Q: The target is antibiotic biosynthesis monooxygenase from Hahella: MIRIIIERYVDNSLEEHYETAAKRILQGAVQAPGFISGESLRDMQDSTHRVLLSTWATVQHWQQWHSSPQRHALMAELAPMLEREEKVTLLDHYD

The starting binder is a nanobody, numbered sequentially along its chain: DVQLQASGGGSVQAGGSLRLSCVASQNVAELLATGWYRQVPGSQRERVALIFNGEPEYAGSVEGRFTISRDNAKNSIYLQMNNLKPEDSAVYYCRALTKRSYWGQGTQVTVSS

Modelled complex:
Amino acid sequence: MIRIIIERYVDNSLEEHYETAAKRILQGAVQAPGFISGESLRDMQDSTHRVLLSTWATVQHWQQWHSSPQRHALMAELAPMLEREEKVTLLDHYD
Amino acid sequence: DVQLQASGGGSVQAGGSLRLSCVASQNVAELLATGWYRQVPGSQRERVALIFNGEPEYAGSVEGRFTISRDNAKNSIYLQMNNLKPEDSAVYYCRALTKRSYWGQGTQVTVSS
């Protein structure tokens, strides 16, 4: 199992539209092979800062989803509402 | 690169009307979003009205008084402001959102009691 951290900074004037687009991407990820779980979190000190935590069976499953035409199309709607490019961190379990 | 030129500001008495115009250098029909924001000194810009994917939205403070529209043939975005109040006094900025955000230079609206 691996963990994925995605960090985004959302334009506050577009928050409702961001949340709609982000939900669609998550709904797609839930159906993707190898998806285990996901959480959408908000930074308590910066309401524009959003964190998505997900768990996937393997890196290959994450890469298939991340590079999929479906995710690419959904991200094209979401990315313009970000103040900067999203940051993706891949994590493995140490032990 | 999208350039935006805002105009139509001025001084009016409370209860009056103004129409703001914003001319874009590129086709406004292809924008993800376009609209109007306003700012008073010392505050953040706030959304006033937005056309997002062709659907107009308004801040609660202006709903029923302001109307956003666009004219694709003239590459222009308009804000009709009716029943103006002193709290509507601000610099009004137009915005175009494509792959990134572009802003006009602003036009001053001053509403006196």

All structures and outcomes here are computed predictions, not measurements, and real binding may differ.

What does F52L+L97Q do to the starting binder?

A: Predicted affinity falls sharply, so the starting design remains the reference, the best so far. Its Phe52, in CDR2, rests against target His17 and Met81, while Leu97, in CDR3, covers target Pro80. The mutant cannot be placed reliably on the target. Shrinking one hydrophobic side chain and making the other polar could both contribute.

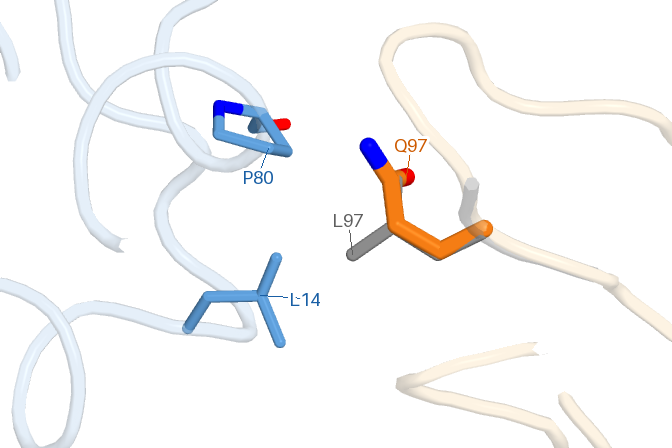
L97Q near target Leu14 and Pro80, overlaid on the reference pose, with the old side chain gray, the new one orange and target residues blue. Dashes in these pictures mark polar contacts in a single prediction; a bond that most other predictions lack is treated as absent in the text.

Q: What about F52S alone?

A: The predicted effect is strongly negative, and no dependable binding pose emerges. Small, polar serine probably cannot replace the broad ring surface that meets target His17 and Met81.

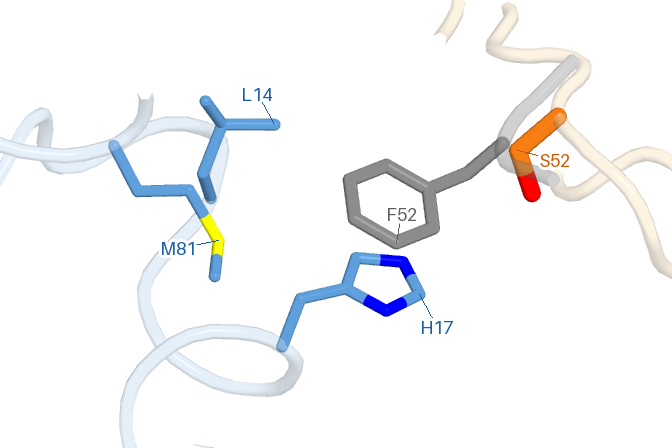
F52S overlaid on the reference pose, near target Leu14, His17 and Met81.

Q: How does E57Y, also in CDR2, fare?

A: Predicted affinity falls. Binder Glu57 lies against target His17 and hydrogen-bonds to it, whereas tyrosine leaves the pose uncertain. A flexible carboxylate may meet that histidine more easily than a bulky phenol can.

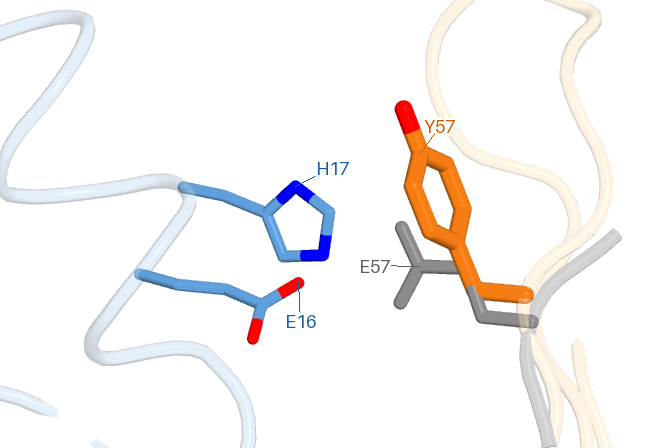
E57Y beside target Glu16 and His17.

Q: What happens with T98Y+K99R+R100Y in CDR3?

A: Predicted affinity rises, and this mutant becomes the reference. Binder Thr98 and Lys99 only graze target Pro80, and Arg100 has no steady partner. All three new residues brush Pro80, with Tyr98 also just reaching target Ala76. Neighboring binder Leu97 gains contact with target Leu14, so the loop may sit better, but no single replacement can be credited.

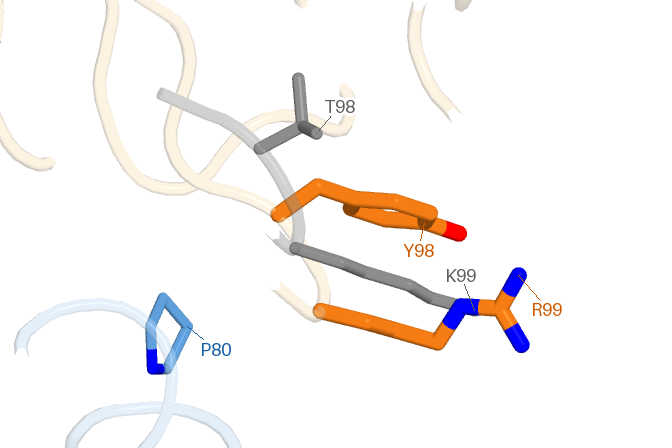
T98Y and K99R near target Pro80.

Q: And F52Q on this new reference?

A: It brings a large fall in predicted affinity. Glutamine only skims target His17 and Met81, where phenylalanine fits closely. Binder Arg47 gains a hydrogen bond to that histidine and binder Leu50 settles against it, but these apparently cannot make up for the ring.

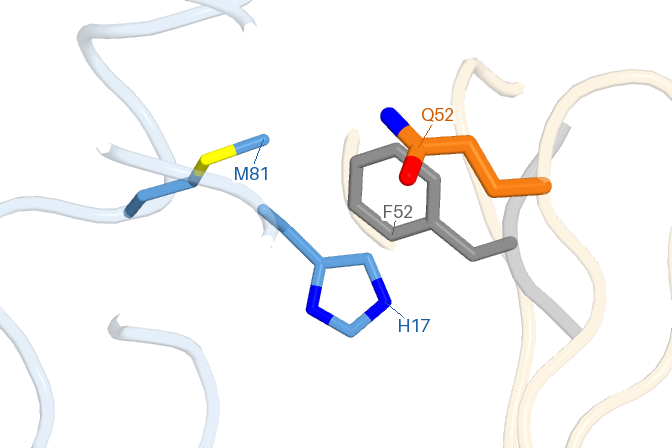
F52Q with target His17 and Met81.

Q: What does F52H+Y98L give?

A: The predicted effect is negative. Binder His52 keeps contact with target His17 but loses Met81, while Leu98 grazes target Ala76 and Pro80 as tyrosine does. A smaller, more polar ring may do only part of phenylalanine's job, though the replacement at 98 could also contribute.

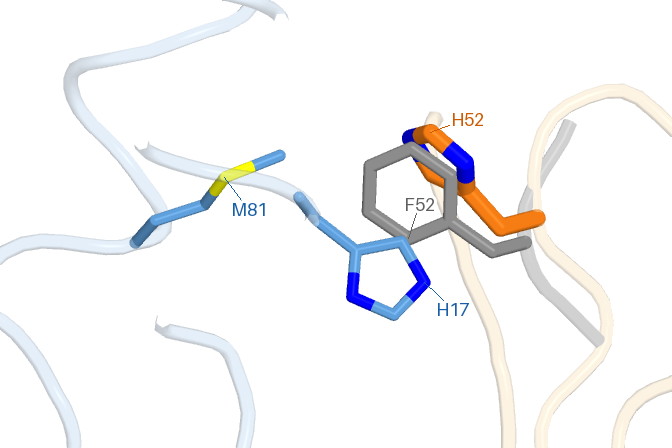
F52H with target His17 and Met81.

Q: How about R95K+R99H in CDR3?

A: Predicted affinity falls steeply. In the reference, Arg95 forms a salt bridge with target Asp11 and a hydrogen bond with Ser13, while binder Arg99 hardly meets target Pro80. The mutant has no reliable placement. Lysine keeps the charge but lacks arginine's flat spread of hydrogen-bond donors, a plausible cost that cannot be separated from that of R99H.

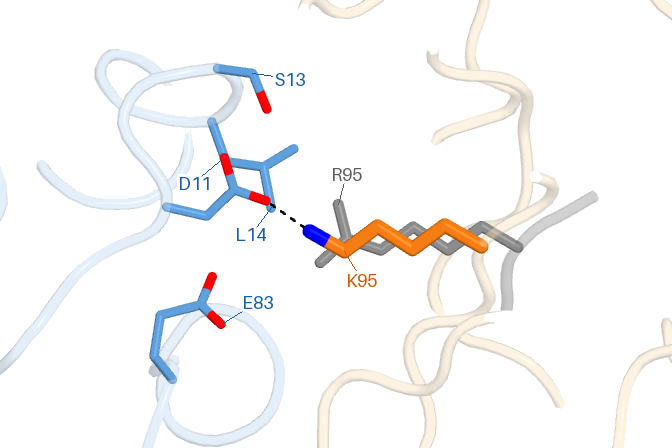
R95K among target Asp11, Ser13, Leu14 and Glu83.

Q: What does A29S do in CDR1?

A: Predicted affinity is essentially unchanged, and the reference keeps alanine. Neither side chain has a lasting contact with the target, so the added hydroxyl seems to have nothing to offer the interface.

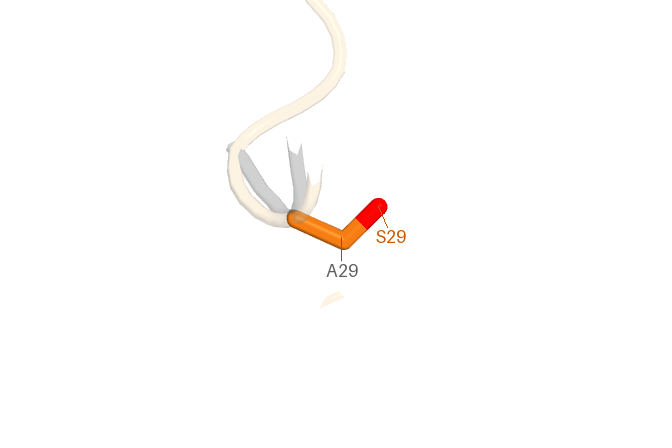
A29S, with no target residue close enough to draw.

Q: And A33G, in the same loop?

A: The predicted effect is positive, and Gly33 joins the reference. Neither alanine nor glycine steadily touches the target, but contacts appear elsewhere: binder Arg47 against target Ser13, binder Arg95 against target Leu14, and binder Tyr100 against target Arg84. Removing a methyl group or freeing the backbone may let the surrounding structure settle closer.

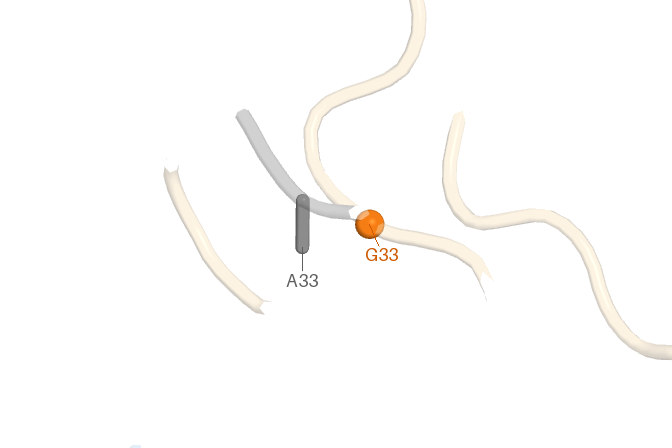
A33G, with no target residue in drawing range.

Q: What comes of Y98R+Y100F?

A: Predicted affinity falls a long way. Binder position 98 still grazes target Pro80, and Phe100 lies against target Arg84 and Glu85 as tyrosine does. However, binder Ser101 loses its backbone hydrogen bond to target Pro80. The added charge or missing hydroxyl may shift CDR3, although the contacts hardly explain so large a fall.

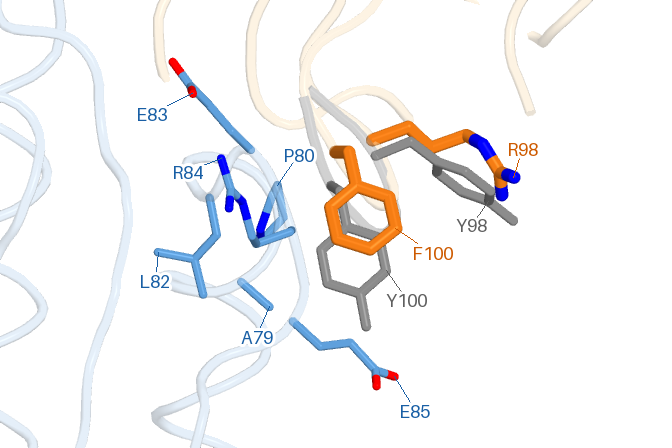
Y98R and Y100F near target Pro80, Arg84 and Glu85.

Q: What is the result of L32D+R95K?

A: Its predicted effect is negative. In the current reference, Arg95 bridges target Asp11 and Glu83, hydrogen-bonds to Ser13 and leans on Leu14; lysine just brushes Asp11 and Leu14. In CDR1, Asp32 retains leucine's contact with target Pro80 but puts a charge beside that nonpolar ring. Binder Leu97 also loses target Leu14. New contacts from binder Tyr100 to target Ala79 and from binder Ser101 to the target Pro80 backbone apparently do not compensate.

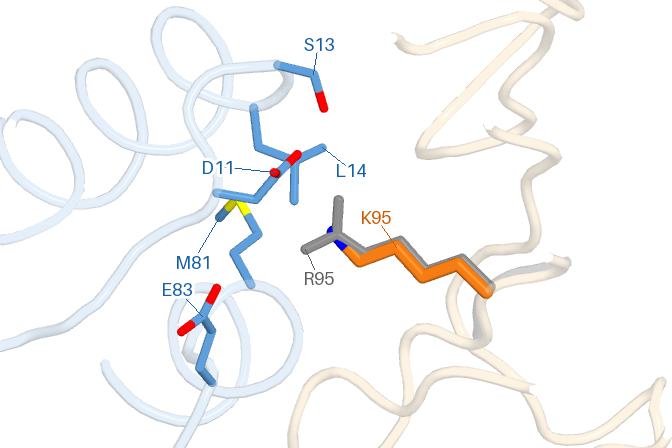
R95K near target Asp11, Ser13, Leu14 and Glu83.

Q: How does F52T+Y98V compare with the reference?

A: Predicted affinity falls markedly, and the binding pose becomes uncertain. Two aromatics give way to short, branched side chains. Given the single replacements at binder position 52, losing the ring against target His17 and Met81 is a likely cause, though giving up Tyr98 near target Pro80 may add to it.

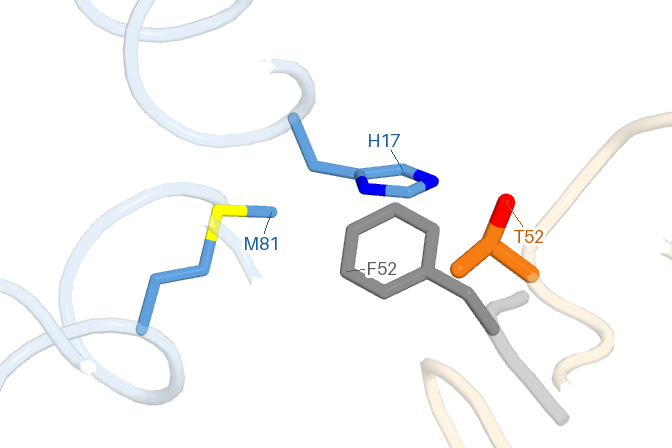
F52T beside target His17 and Met81.

Q: What about Y98H+Y100G?

A: Here predicted affinity falls. His98 keeps a light touch on target Pro80, but Gly100 has no side chain to lay against target Arg84 and Glu85 and merely skims Pro80. The binder also loses the close fit of Arg47 with target Ser13 and of Arg95 with target Leu14, plus the Ser101 backbone bond to target Pro80. This suggests a loosening beyond the replaced residues.

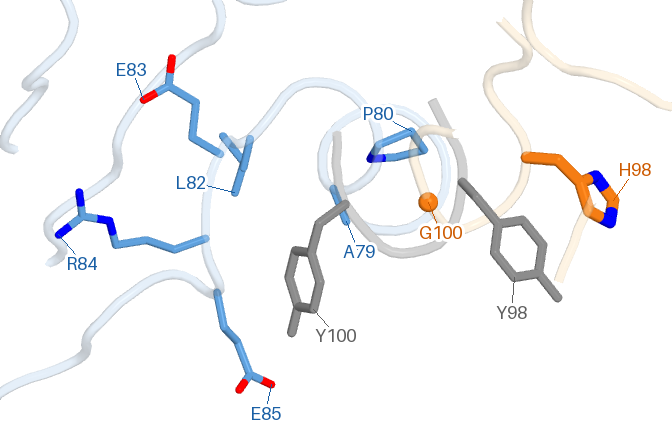
Y98H and Y100G near target Pro80, Arg84 and Glu85.

Q: What does L97F+R99I do?

A: The predicted effect is heavily negative. Phe97 still meets target Leu14 and Pro80, and Ile99, like arginine, only brushes target Ala79 and Pro80. Yet binder Arg95 loses its hydrogen bond to target Ser13 and its contact with Leu14, and binder Tyr100 loses target Glu85. The larger ring or the branched isoleucine may push its neighbors out of position.

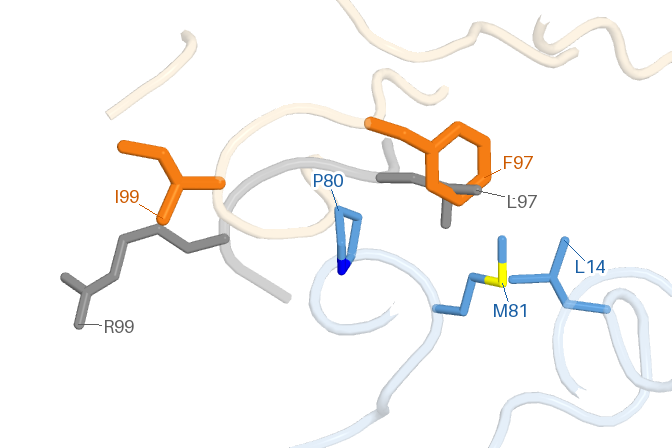
L97F and R99I with target Leu14, Pro80 and Met81.

Q: And L50I+F52W+R95K?

A: Predicted affinity falls greatly, with no trustworthy pose for the mutant. In the reference, Leu50 in CDR2 lightly touches target Leu14 and His17, Phe52 meets target His17 and Met81, and Arg95 pairs with target Asp11 and Glu83. Each replacement keeps its chemical class, suggesting that exact shape matters, but their shares are unknown.

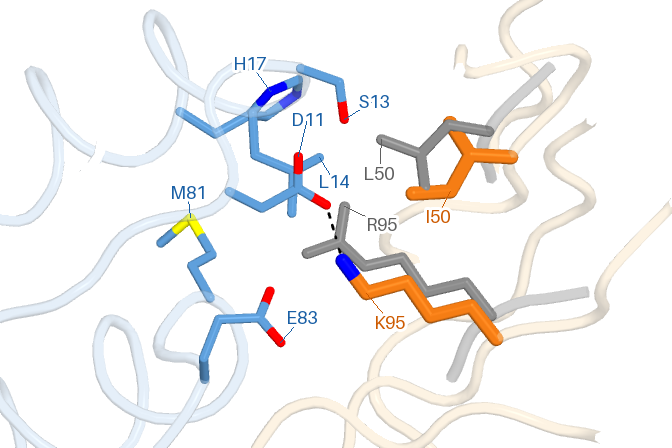
R95K and L50I near target Asp11, Leu14, His17 and Glu83.

Q: How does F52H+R95N turn out?

A: The predicted effect is very negative, and the mutant's position on the target is unresolved. Short, neutral asparagine cannot reproduce arginine's salt bridges to target Asp11 and Glu83, and histidine probably suits target Met81 less well than phenylalanine does.

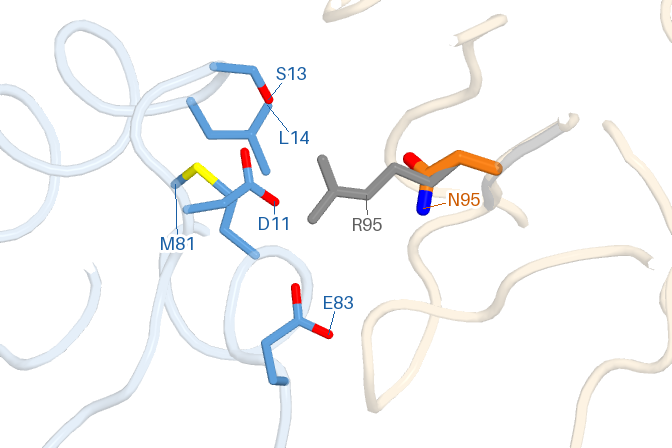
R95N overlaid on the reference pose, near target Asp11, Ser13, Leu14 and Glu83.

Q: What happens with E57Y+L97Y+Y100W?

A: Predicted affinity falls sharply, and the binder adopts a different pose. Position 57 trades its hydrogen bond to target His17 for contact with Leu14. Position 97 moves from target Leu14 and Pro80 to Ala79 and Pro80. Trp100 leaves target Arg84 and Glu85 for Pro69 and His72, hydrogen-bonding to the latter. Together, the larger rings may not fit the original arrangement.

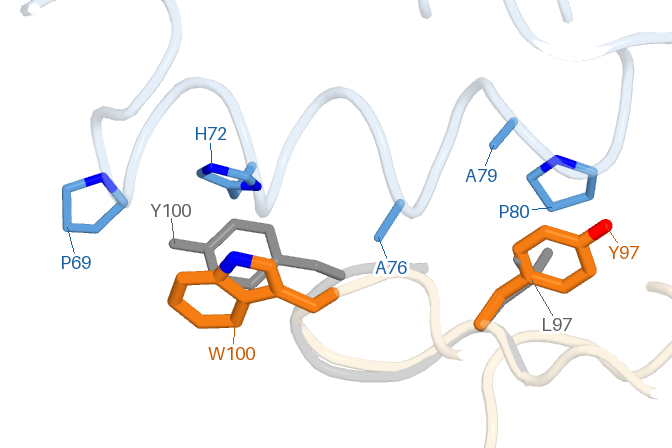
Y100W and L97Y near target Pro69, His72, Ala79 and Pro80, with the old binder overlaid on the new pose.

Q: What about L31F+N53K?

A: Predicted affinity rises, making this mutant the reference. In CDR2, Asn53 has no steady target partner, but Lys53 lies along target Glu77 and forms a salt bridge with it, despite the nearby positive charge of target Arg24. Position 31 in CDR1 makes no lasting contact before or after. The salt bridge is a plausible explanation, though neither replacement appears alone.

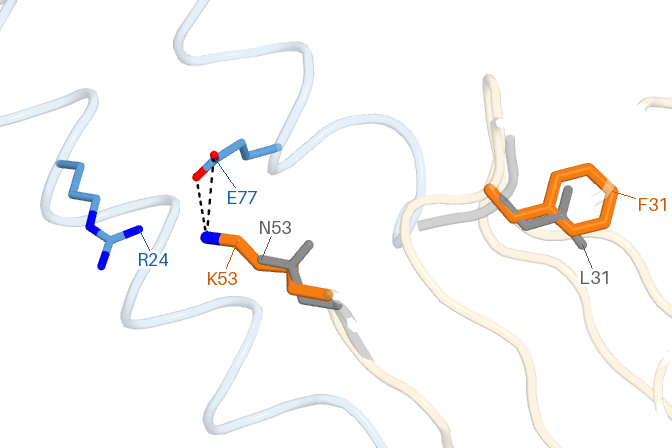
N53K and L31F, with target Arg24 and Glu77.

Q: What does Y98K do?

A: The predicted effect is negative, so Tyr98 stays. Tyrosine only grazes target Pro80, and lysine grazes Ala76 as well. However, binder Arg95 loses target Leu14, and binder Tyr100 loses target Arg84 and Glu85. Tyr98 may therefore help position CDR3 despite having little direct contact.

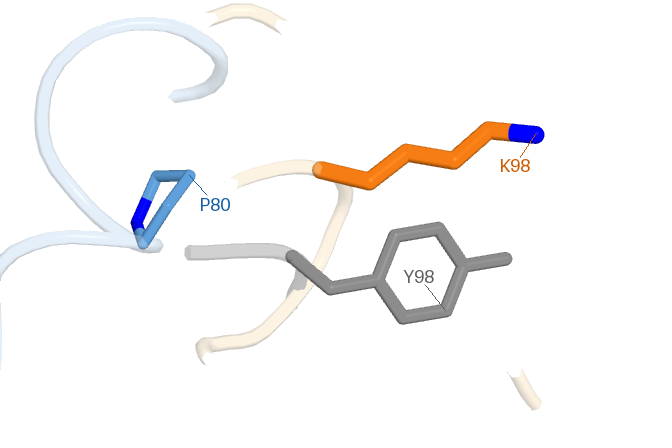
Y98K near target Pro80.

Q: Which design is best overall?

A: It carries L31F+A33G+N53K+T98Y+K99R+R100Y. Its predicted affinity is far above that of the start, and its interface is modelled with confidence.

Its sequence is: DVQLQASGGGSVQAGGSLRLSCVASQNVAEFLGTGWYRQVPGSQRERVALIFKGEPEYAGSVEGRFTISRDNAKNSIYLQMNNLKPEDSAVYYCRALYRYSYWGQGTQVTVSS

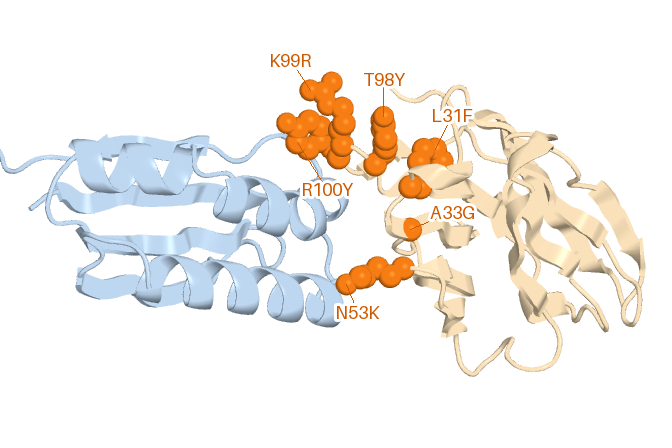
The final complex, with the target pale blue, the binder pale orange and side chains that differ from the start as orange spheres.

Q: What does this target want from a binder?

A: The predictions favor closely fitted hydrophobic side chains: Phe52 against target His17 and Met81, Leu97 against target Leu14 and Pro80, and Leu32 against target Glu77 and Pro80. Among polar contacts, they favor Arg95 pairing with target Asp11 and Ser13, and Glu57 hydrogen-bonding to target His17. Framework Tyr37 and Arg47, never varied, hydrogen-bond to target Ser13.

The favored design also has Lys53 opposite target Glu77, Tyr100 across target Arg84 and Glu85, and backbone bonds from Ser101 to target Pro80 and Leu82. Binder Gly33 and Tyr98 seem to help indirectly.

The predictions argue against replacing binder Phe52, putting tyrosine at 57 or placing a positive charge at 98. Mutants that replace Arg95, even with lysine, or put an aromatic ring at 97 also lose predicted affinity, though those replacements appear only alongside others.